# An antibody Fv against Scheffersomyces Phhb

The starting design was an antibody Fv set against the Phhb protein of Scheffersomyces, or possibly one domain of it. All structures and binding effects described here were predicted by computation, and none was measured in a laboratory. Numbering runs sequentially along each chain.

Target: MSKLLGSKVVLEQLKVINSLGKTNRWSLQPLATNNGSSYLTAKYQLKTFKTTWKFLNEVAKTADELRHHPTIETTYNKIDIKLTTHDEENHVTELDLELAKAIEEIYTTKFDKSAS

Starting design: VH: EVQLVESGAEVKKPGASVKVSCKASGYDFLFALIHWVRQAPGQRLEWMGWILPRRGSTKYSQKFQDRVTITRDTSASTAYMELSSLRSEDTAIYYCARQLLLPPTSPEDLDKNDYYYWGQGTLVTVSS VL: QSALTQPASVSGSPGQSITISCTGTSSNIGGYTPISWFQQHPGKAPKLMLYDASKRASGVSSRFSGSKSGNTASLTISGLQAEDEADYYCSSGWILRPLVFGGGTKLTVL

Modelled complex:
């Protein structure tokens, strides 16, 4: 029995996640399918390439501990993150939300110098 | 209805190992944490670690990481905690507790699953 | 690993209200980490009373309420009854953080 989340629950949790920072960077996006598949997505921009990879290494460590992994695209200091559970036909699950929350917390507590 | 049924009481000698089981029913075993928490007589609750059964991922307390192993059998909806190199101070009740990954947001969700549900506890006595 | 601080004991008379505090840090109680409260009678497993700081678990009397301010979570029991005499534990944790328990508070109903 798989645990699939309704969009109302996902959106309520995204409000909590987005409240950790100054921006509403995390959003729910549909995939172009007829089964309701979707993903969580956020964009981050750091100051330098070196700082970008320090952040990505923290994300990787967290994902490895959960054994649940994001899709990450990065160019220089820009990062696009997508989260979905492909074992659940690319639907968002609690694991995606927990990882998104952890990623946002890592950013806001360790990497966002403007949060003061 | 959620149930967590732990294995029976154990009496062990110092230096032995013990493996306690926790059989779950009434919820999606794959998408909730199973914590192991112990309580020595008259003492506070002490977290040992958790497992997320879906992937078998675990996290251990620093105090226990060298002696505890938490595993699961997804086909039997059962989690296990094994504590090795037992000492007399390991005499305690060992609980499993299921935690949902997300806190319920509405009362309707509560009618089916509370955020935490505890097993009945397993007394492990370590004596020479 | 931050410990959560609770008073060792609290007492009250039937019908009174009492409050049990749970103090931590900005990284646990003061953050977005879920806070739970458990009741434990002698010889019994803990029972969830409150979760996410203020939400009551299934079947828990409205006499039990919770709040959080800064780095302190509070459990309040109004209309104190004899059966409320128990140990009470706060906890803080989520999947990617260790679960931390307070030291427990023994509630005595006089």
């Amino acid at each position: 029995m798989s645990k699939l989340l309704g969009s109302k629950v996902v959106l309520e949790q995204l409000k909590v996640i987005n409240s950790l920072g100054k921006t509403n960077r995390w959003s729910l996006q549909p995939l172009a399918t007829n089964n309701g598949s979707s993903y969580l997505t956020a964009k981050y921009q750091l100051k330098t390439f070196k700082t970008t990879w320090k952040f990505l290494n923290e994300v990787a460590k967290t994902a490895d501990e959960l054994r649940h992994h994001p899709t990450i695209e990065t160019t220089y200091n820009k990062i696009d993150i997508k989260l979905t559970t492909h074992d659940e036909e690319n639907h968002v699950t609690e694991l995606d939300l927990e990882l998104a929350k952890a990623i946002e917390e890592i950013y806001t507590t360790k990497f966002d110098k403007s949060a003061s | 209805e959620v149930q967590l049924v732990e294995s029976g009481a154990e009496v062990k000698k110092p230096g032995a190992s013990v493996k306690v089981s926790c059989k779950a029913s009434g919820y999606d075993f794959l998408f909730a944490l199973i914590h192991w928490v112990r309580q020595a007589p008259g003492q506070r609750l002490e977290w040992m670690g958790w497992i997320l059964p879906r992937r078998g991922s675990t996290k251990y307390s620093q105090k226990f990481q060298d002696r505890v192993t938490i595993t699961r059998d997804t086909s039997a909806s059962t989690a296990y905690m094994e504590l090795s190199s037992l000492r007399s101070e390991d005499t305690a009740i060992y609980y499993c507790a299921r935690q949902l990954l997300l806190p319920p947001t509405s009362p309707e969700d509560l009618d089916k699953n509370d955020y935490y549900y505890w097993g009945q506890g397993t007394l492990v006595t370590v004596s020479s | 690993q931050s410990a959560l601080t609770q008073p060792a004991s609290v007492s009250g008379s039937p019908g009174q209200s009492i409050t049990i505090s749970c103090t931590g840090t900005s990284s646990n109680i003061g953050g977005y980490t879920p806070i739970s409260w458990f009741q434990q009678h002698p010889g019994k497993a803990p029972k969830l009373m409150l979760y996410d700081a203020s939400k009551r678990a299934s079947g828990v009397s409205s006499r039990f309420s919770g709040s959080k301010s800064g780095n302190t979570a509070s459990l309040t029991i109004s209309g104190l009854q004899a059966e409320d005499e128990a140990d009470y534990y706060c906890s803080s944790g989520w999947i990617l953080r260790p679960l931390v328990f307070g030291g427990g508070t023994k509630l005595t109903v006089l």

The Fv lay across several helices and their adjoining loops. In CDR-H1, VH D28 and F31 met target K3. CDR-H2 supplied salt bridges, from VH R54 and R55 to the loop carrying target D87 and E88, and from VH K59 to target E65. VH L52, L101 and L102 packed around target E94 and L95.

VL Y32 rested on target S19 and L20, while CDR-L3, from VL W94 to R97, spanned target T62, L66, E98, K101 and E105. Each variant was built on and compared with the baseline, the best design up to that point.

## 1. VH P107S

When VH P107S was introduced, the predicted complex was about as tight as before. This CDR-H3 proline had made no steady contact, whereas serine formed a hydrogen bond to target E12, and VL W94 gained packing on target E98. An exposed hydrogen bond competes with water, which may explain the lack of benefit. The swap was not kept.

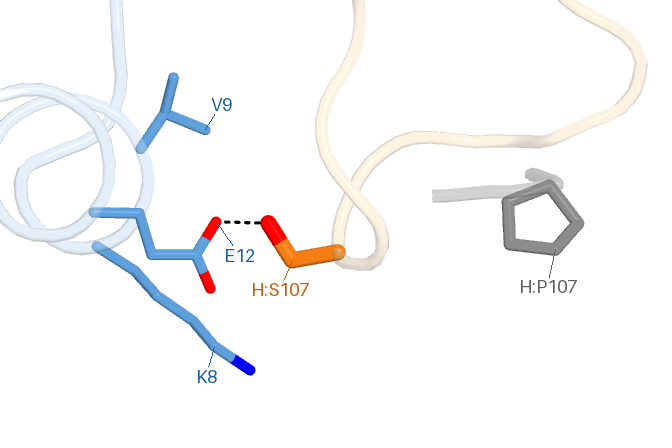
VH P107S near target K8, V9 and E12, with the old side chain in gray, the new one in orange and target residues in blue. The close-ups each come from a single predicted structure, whose polar contacts are dashed; only those that persist from model to model count as bonds in the text.

## 2. VL I95N

VL I95N likely disfavored complex formation. The CDR-L3 isoleucine had packed on target L66 and E98, and with asparagine the Fv could not be placed reliably. A polar amide was probably a poor partner for that leucine.

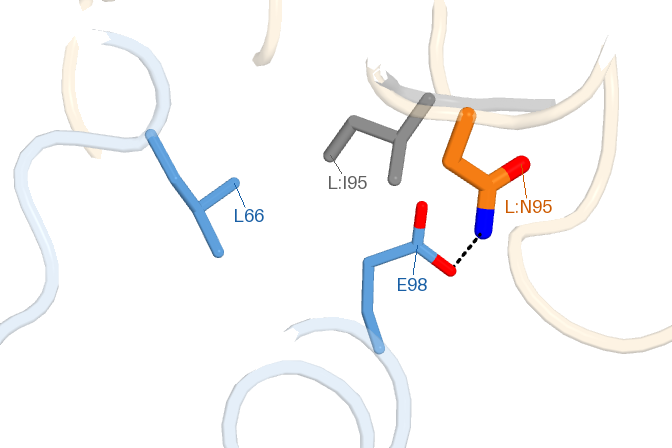
VL I95N beside target L66 and E98.

## 3. VH K59R

Swapping in VH K59R left the Fv a weaker predicted binder, with an uncertain pose. The lysine had formed a salt bridge with target E65. Arginine retained the charge, so its bulkier end may have fitted less well, though the contacts did not establish a cause.

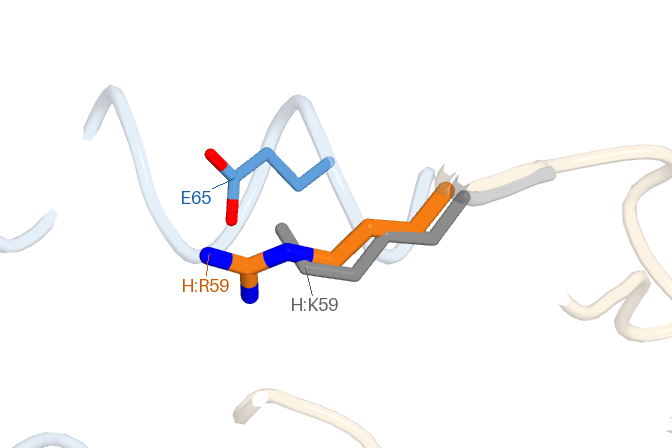
VH K59R beside target E65.

## 4. VH F31P/S57L and VL Y32F

With VH F31P/S57L and VL Y32F introduced, the modelled complex was weaker and its arrangement unclear. VH F31 had packed on target K3 and T93, and VH S57 on target R67. VL Y32 had hydrogen-bonded to the backbone of target S19, which phenylalanine's side chain cannot do. Proline could also have distorted CDR-H1, but no single swap could be blamed.

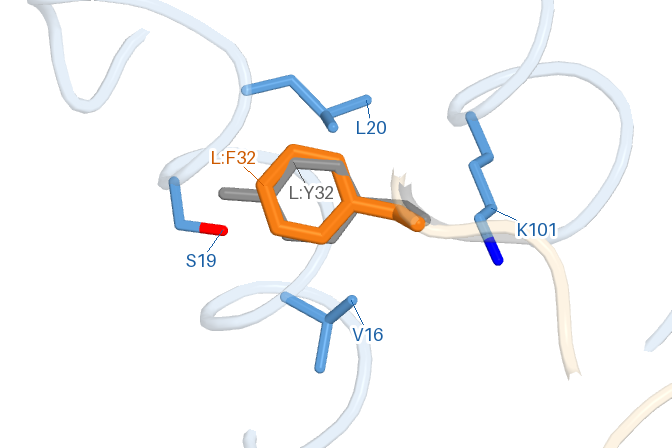
VL Y32F with target V16, S19, L20 and K101.

## 5. VH R54W/L102N

VH R54W/L102N was predicted to disfavor complex formation, and no dependable pose emerged. Tryptophan removed the charge that had paired with target D87 and E88, while asparagine replaced a leucine packed on target Q13 and E94. Either loss could have accounted for the result.

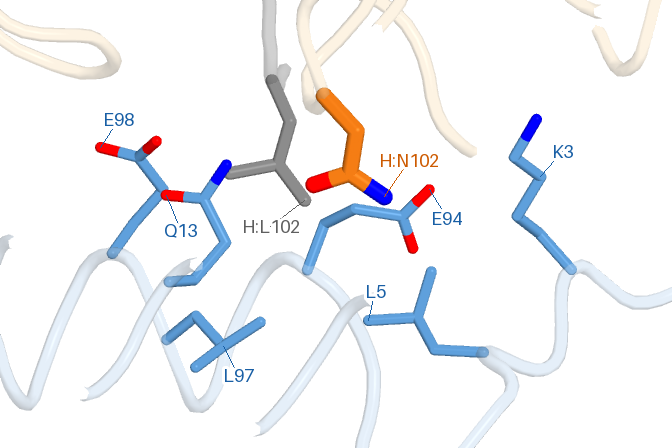
VH L102N with target K3, L5, Q13, E94, L97 and E98.

## 6. VL I95L

Swapping in VL I95L made the Fv a weaker binder in the prediction and left its placement in doubt. Leucine is as hydrophobic as isoleucine but branches farther from the backbone. Together with the asparagine result, this suggested that packing on target L66 and E98 depended on shape as well as hydrophobicity.

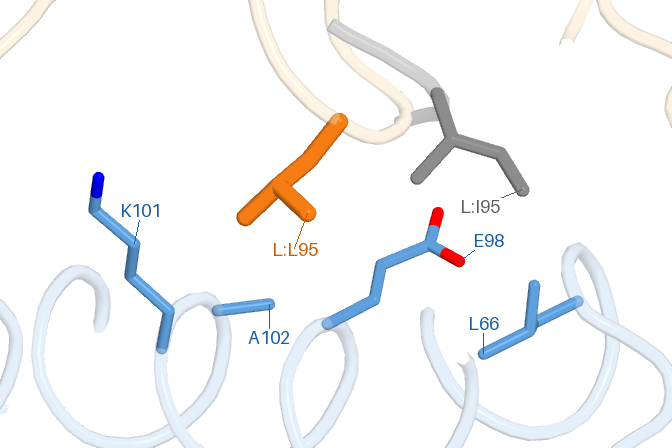
VL I95L with target L66, E98, K101 and A102.

## 7. VH P107S and VL Y32W

When VH P107S and VL Y32W were introduced together, the predicted complex was far tighter. In CDR-L1, tryptophan gave up tyrosine's contacts with target S19 but kept L20 and reached G21, E104, E105 and T108. Its broad ring thus joined two stretches of the target.

VH S107 hydrogen-bonded to target E12 and packed on K8. Beside it, VH E108 gained contacts with target V9 and Q13. VH R54 gained packing on target L95, while VH L102 lost target E94. Since the serine alone had changed little, the tryptophan probably drove the gain, although the two may have cooperated. Both swaps entered the baseline.

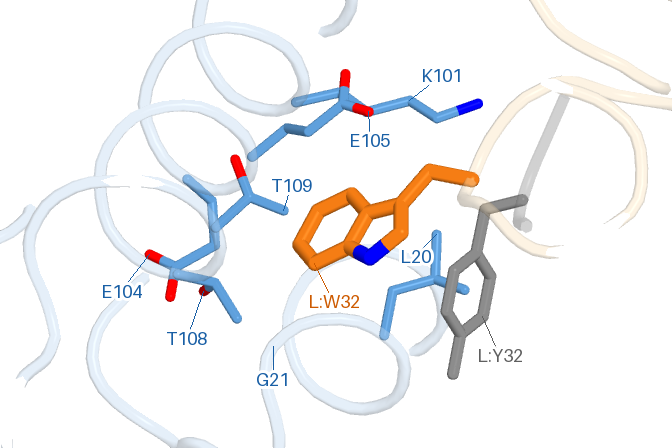
VL Y32W with target L20, G21, K101, E104, E105, T108 and T109.

## 8. VH K59H/L102R

VH K59H/L102R likely disfavored complex formation strongly, and the pose was unresolved. VH K59 now only grazed target E65, but VH L102 packed on target Q13, L97 and E98. Forcing a long, charged arginine into that site was a plausible cause, though the histidine's share remained unknown.

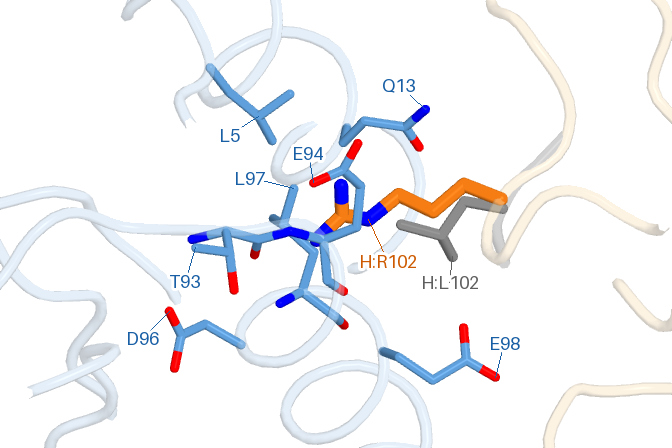
VH L102R with target L5, Q13, T93, E94, D96, L97 and E98.

## 9. VL I95G

Swapping in VL I95G left the Fv a much weaker predicted binder with no reliable placement. Glycine removed the side chain that had covered target L66 and E98 and may have loosened the loop. Like asparagine and leucine, it apparently could not reproduce isoleucine's fit.

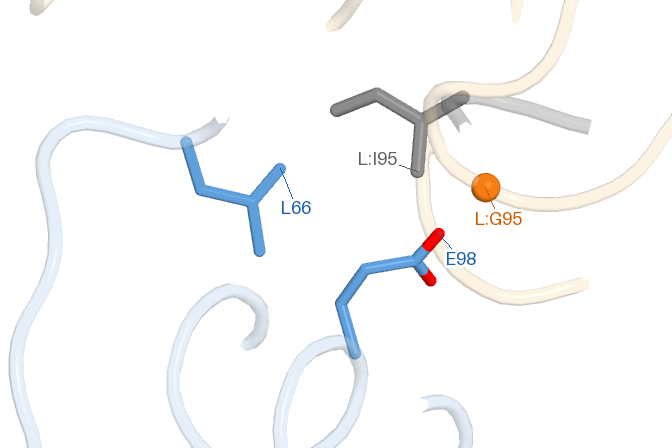
VL I95G beside target L66 and E98.

## 10. VL P34Y

When VL P34Y was introduced, the computed complex was tighter. The CDR-L1 proline had scarcely reached target K101, whereas tyrosine both packed on it and formed a hydrogen bond. Tyrosine suits lysine because its ring can lie along the carbon chain while its hydroxyl meets the amino group.

Elsewhere, VH S57 gained contacts with target L66 and VH L102 regained target E94. VH F31 lost packing on target L95, and VH E108 lost its bond to target Q13. The swap joined the baseline.

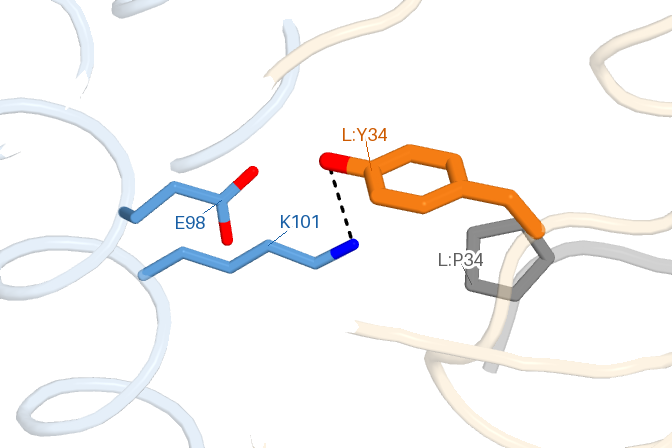
VL P34Y beside target E98 and K101.

## 11. VH L52R

VH L52R was predicted to disfavor complex formation sharply. The CDR-H2 leucine had packed on target L95, and the arginine variant had no trustworthy pose. In this setting, the longer, charged side chain apparently could not make up for the lost hydrophobic contact.

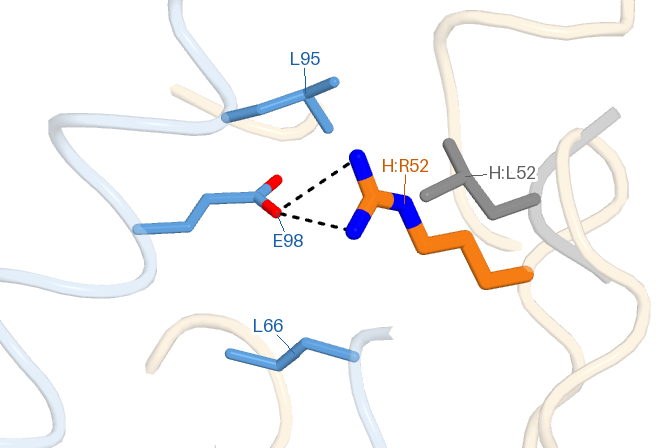
VH L52R with target L66, L95 and E98.

## 12. VH L52R/G56D/Q99H

Swapping in VH L52R/G56D/Q99H gave a far weaker predicted binder, again of uncertain pose. VH G56 had only brushed target R67, and VH Q99 had lacked a steady contact. The two extra swaps did not offset the arginine, and their own effects could not be separated.

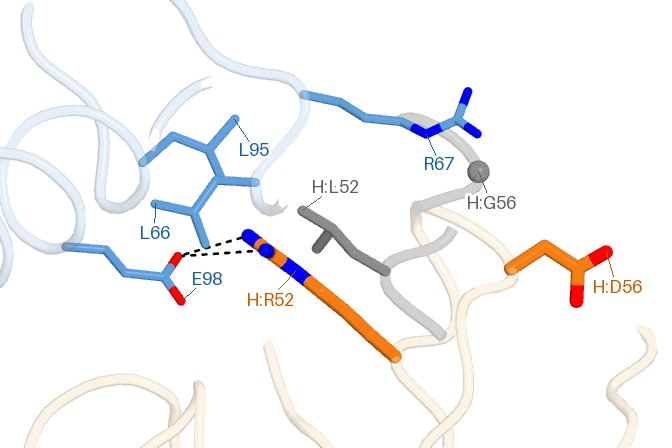
VH L52R/G56D with target L66, R67, L95 and E98.

## 13. VH L52R/P103I and VL W94R

With VH L52R/P103I and VL W94R introduced, predicted binding was essentially unchanged. Here VH R52 packed on target L66 and formed a salt bridge with E98. VH I103 kept proline's backbone hydrogen bond to target Q13. VL R94 paired with target E105 but gave up tryptophan's bond to E98 and its packing on K101, A102 and E105.

Among other changes, VH F31 gained packing on target L5 and E94, and VH R54 lost its salt bridge to target D87. One or both companion swaps apparently made VH R52 tolerable, but the baseline stayed as it was.

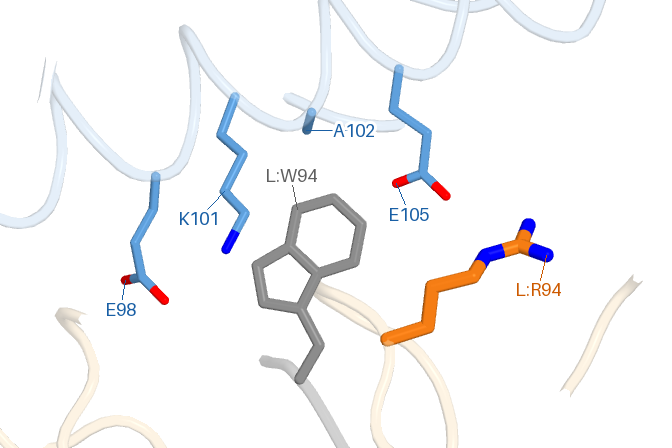
VL W94R with target E98, K101, A102 and E105.

## 14. VH L52S/S106F and VL R97F

VH L52S/S106F with VL R97F likely disfavored complex formation by a wide margin, leaving no credible pose. Serine reduced the side chain facing target L95, VH F106 added bulk where serine had just touched target E12, and VL F97 removed the charge paired with target E105. Any of these could have contributed.

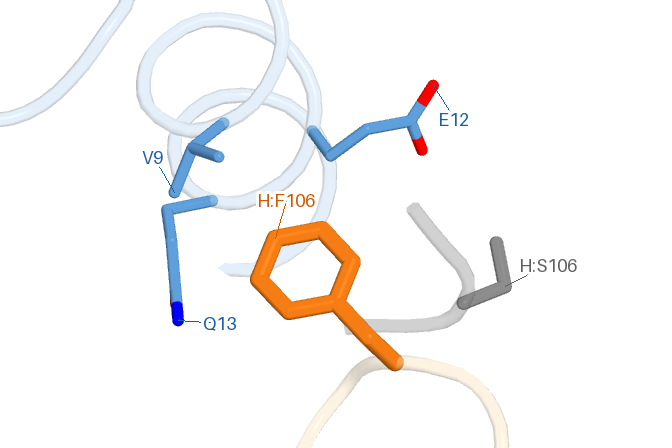
VH S106F with target V9, E12 and Q13.

## 15. VH F31H/L52R/P103I

Swapping in VH F31H/L52R/P103I made the Fv a stronger predicted binder. VH R52 again traded target L95 for packing on L66 and a salt bridge with E98. VH H31 packed on target L5, whereas phenylalanine had lain on S2, and VH D28 gained hydrogen bonds to target S2 and the K3 backbone. VH R54 lost its bridge to target D87, and VH S57 lost its contacts with target L66.

VH P103I was common to both variants that accommodated VH R52. Its backbone bond to target Q13 was unchanged, so removing proline may have helped by letting CDR-H3 adjust, though it was never tested alone. All three swaps entered the baseline.

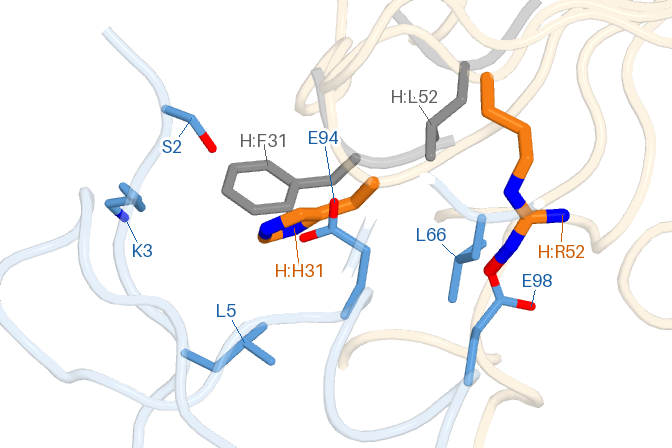
VH F31H/L52R with target S2, K3, L5, L66, E94 and E98.

## 16. VL W94R

When VL W94R was introduced alone, the modelled complex was weaker and the pose shifted. Tryptophan had packed on target K101 and E105 and hydrogen-bonded to the latter. Arginine formed salt bridges with target E98 and E105, but VH R52 lost both its own bridge to E98 and its packing on target L66.

VH D28 also lost its bond to target K3, and new contacts with target E94 and T62 did not compensate. The two arginines may have competed for one glutamate, and the lost aromatic packing probably added to the cost. The swap was not kept.

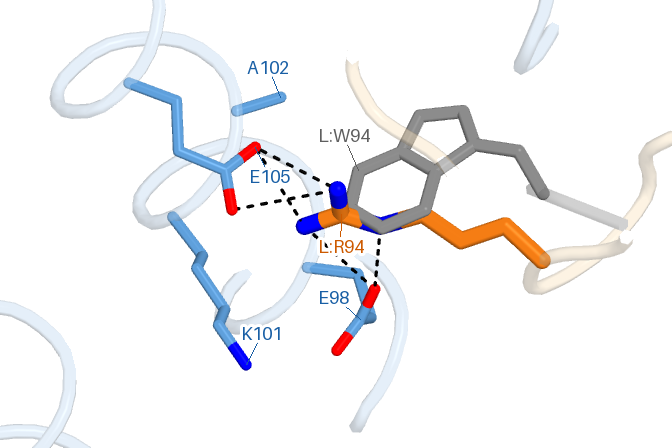
VL W94R with target E98, K101, A102 and E105.

## What the predictions favored

The best design was variant 15, carrying VH F31H/L52R/P103I/P107S and VL Y32W/P34Y. It was predicted to bind far better than the starting Fv, and its interface was modelled with confidence.

Final design: VH: EVQLVESGAEVKKPGASVKVSCKASGYDFLHALIHWVRQAPGQRLEWMGWIRPRRGSTKYSQKFQDRVTITRDTSASTAYMELSSLRSEDTAIYYCARQLLLIPTSSEDLDKNDYYYWGQGTLVTVSS VL: QSALTQPASVSGSPGQSITISCTGTSSNIGGWTYISWFQQHPGKAPKLMLYDASKRASGVSSRFSGSKSGNTASLTISGLQAEDEADYYCSSGWILRPLVFGGGTKLTVL

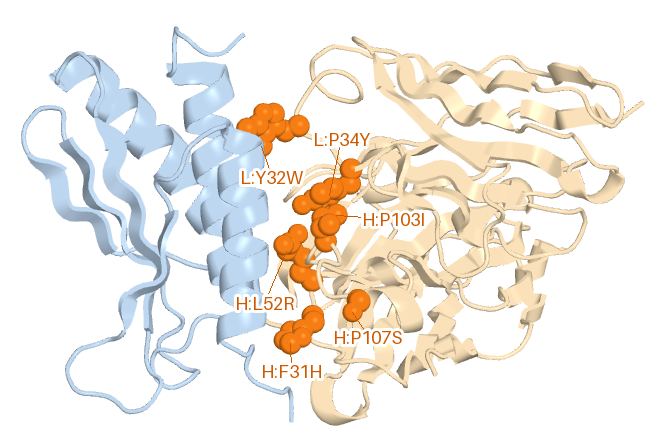
The whole final complex, with the target in pale blue, the binder in pale orange and side chains that differ from the start as orange spheres.

The predictions favored aromatic side chains along the target helix bearing K101 and E105: tryptophan at VL 32, reaching across to target L20, tyrosine at VL 34 and tryptophan at VL 94. Hydrophobic packing came from VL I95 against target E98 and K101, VL L96 against target T62, E65 and L66, and VH L102 against target L5, Q13, E94 and L97.

The target's acidic residues were met by arginines, with VH R54 at E88 and E94, VH R55 at D87 and VL R97 at E105. VH R52, at target E98, was favored only alongside VH H31 and I103. At the edge, VH D28 supplied hydrogen bonds to target S2 and K3.

The predictions argued against replacing VL I95, even with leucine, and against arginine at VH 59 or VL 94. Polar or charged residues at VH 102 also looked unfavorable, though they were tried only in combination. Acidic as this surface was, added positive charge was favored only where the surrounding loops accommodated it.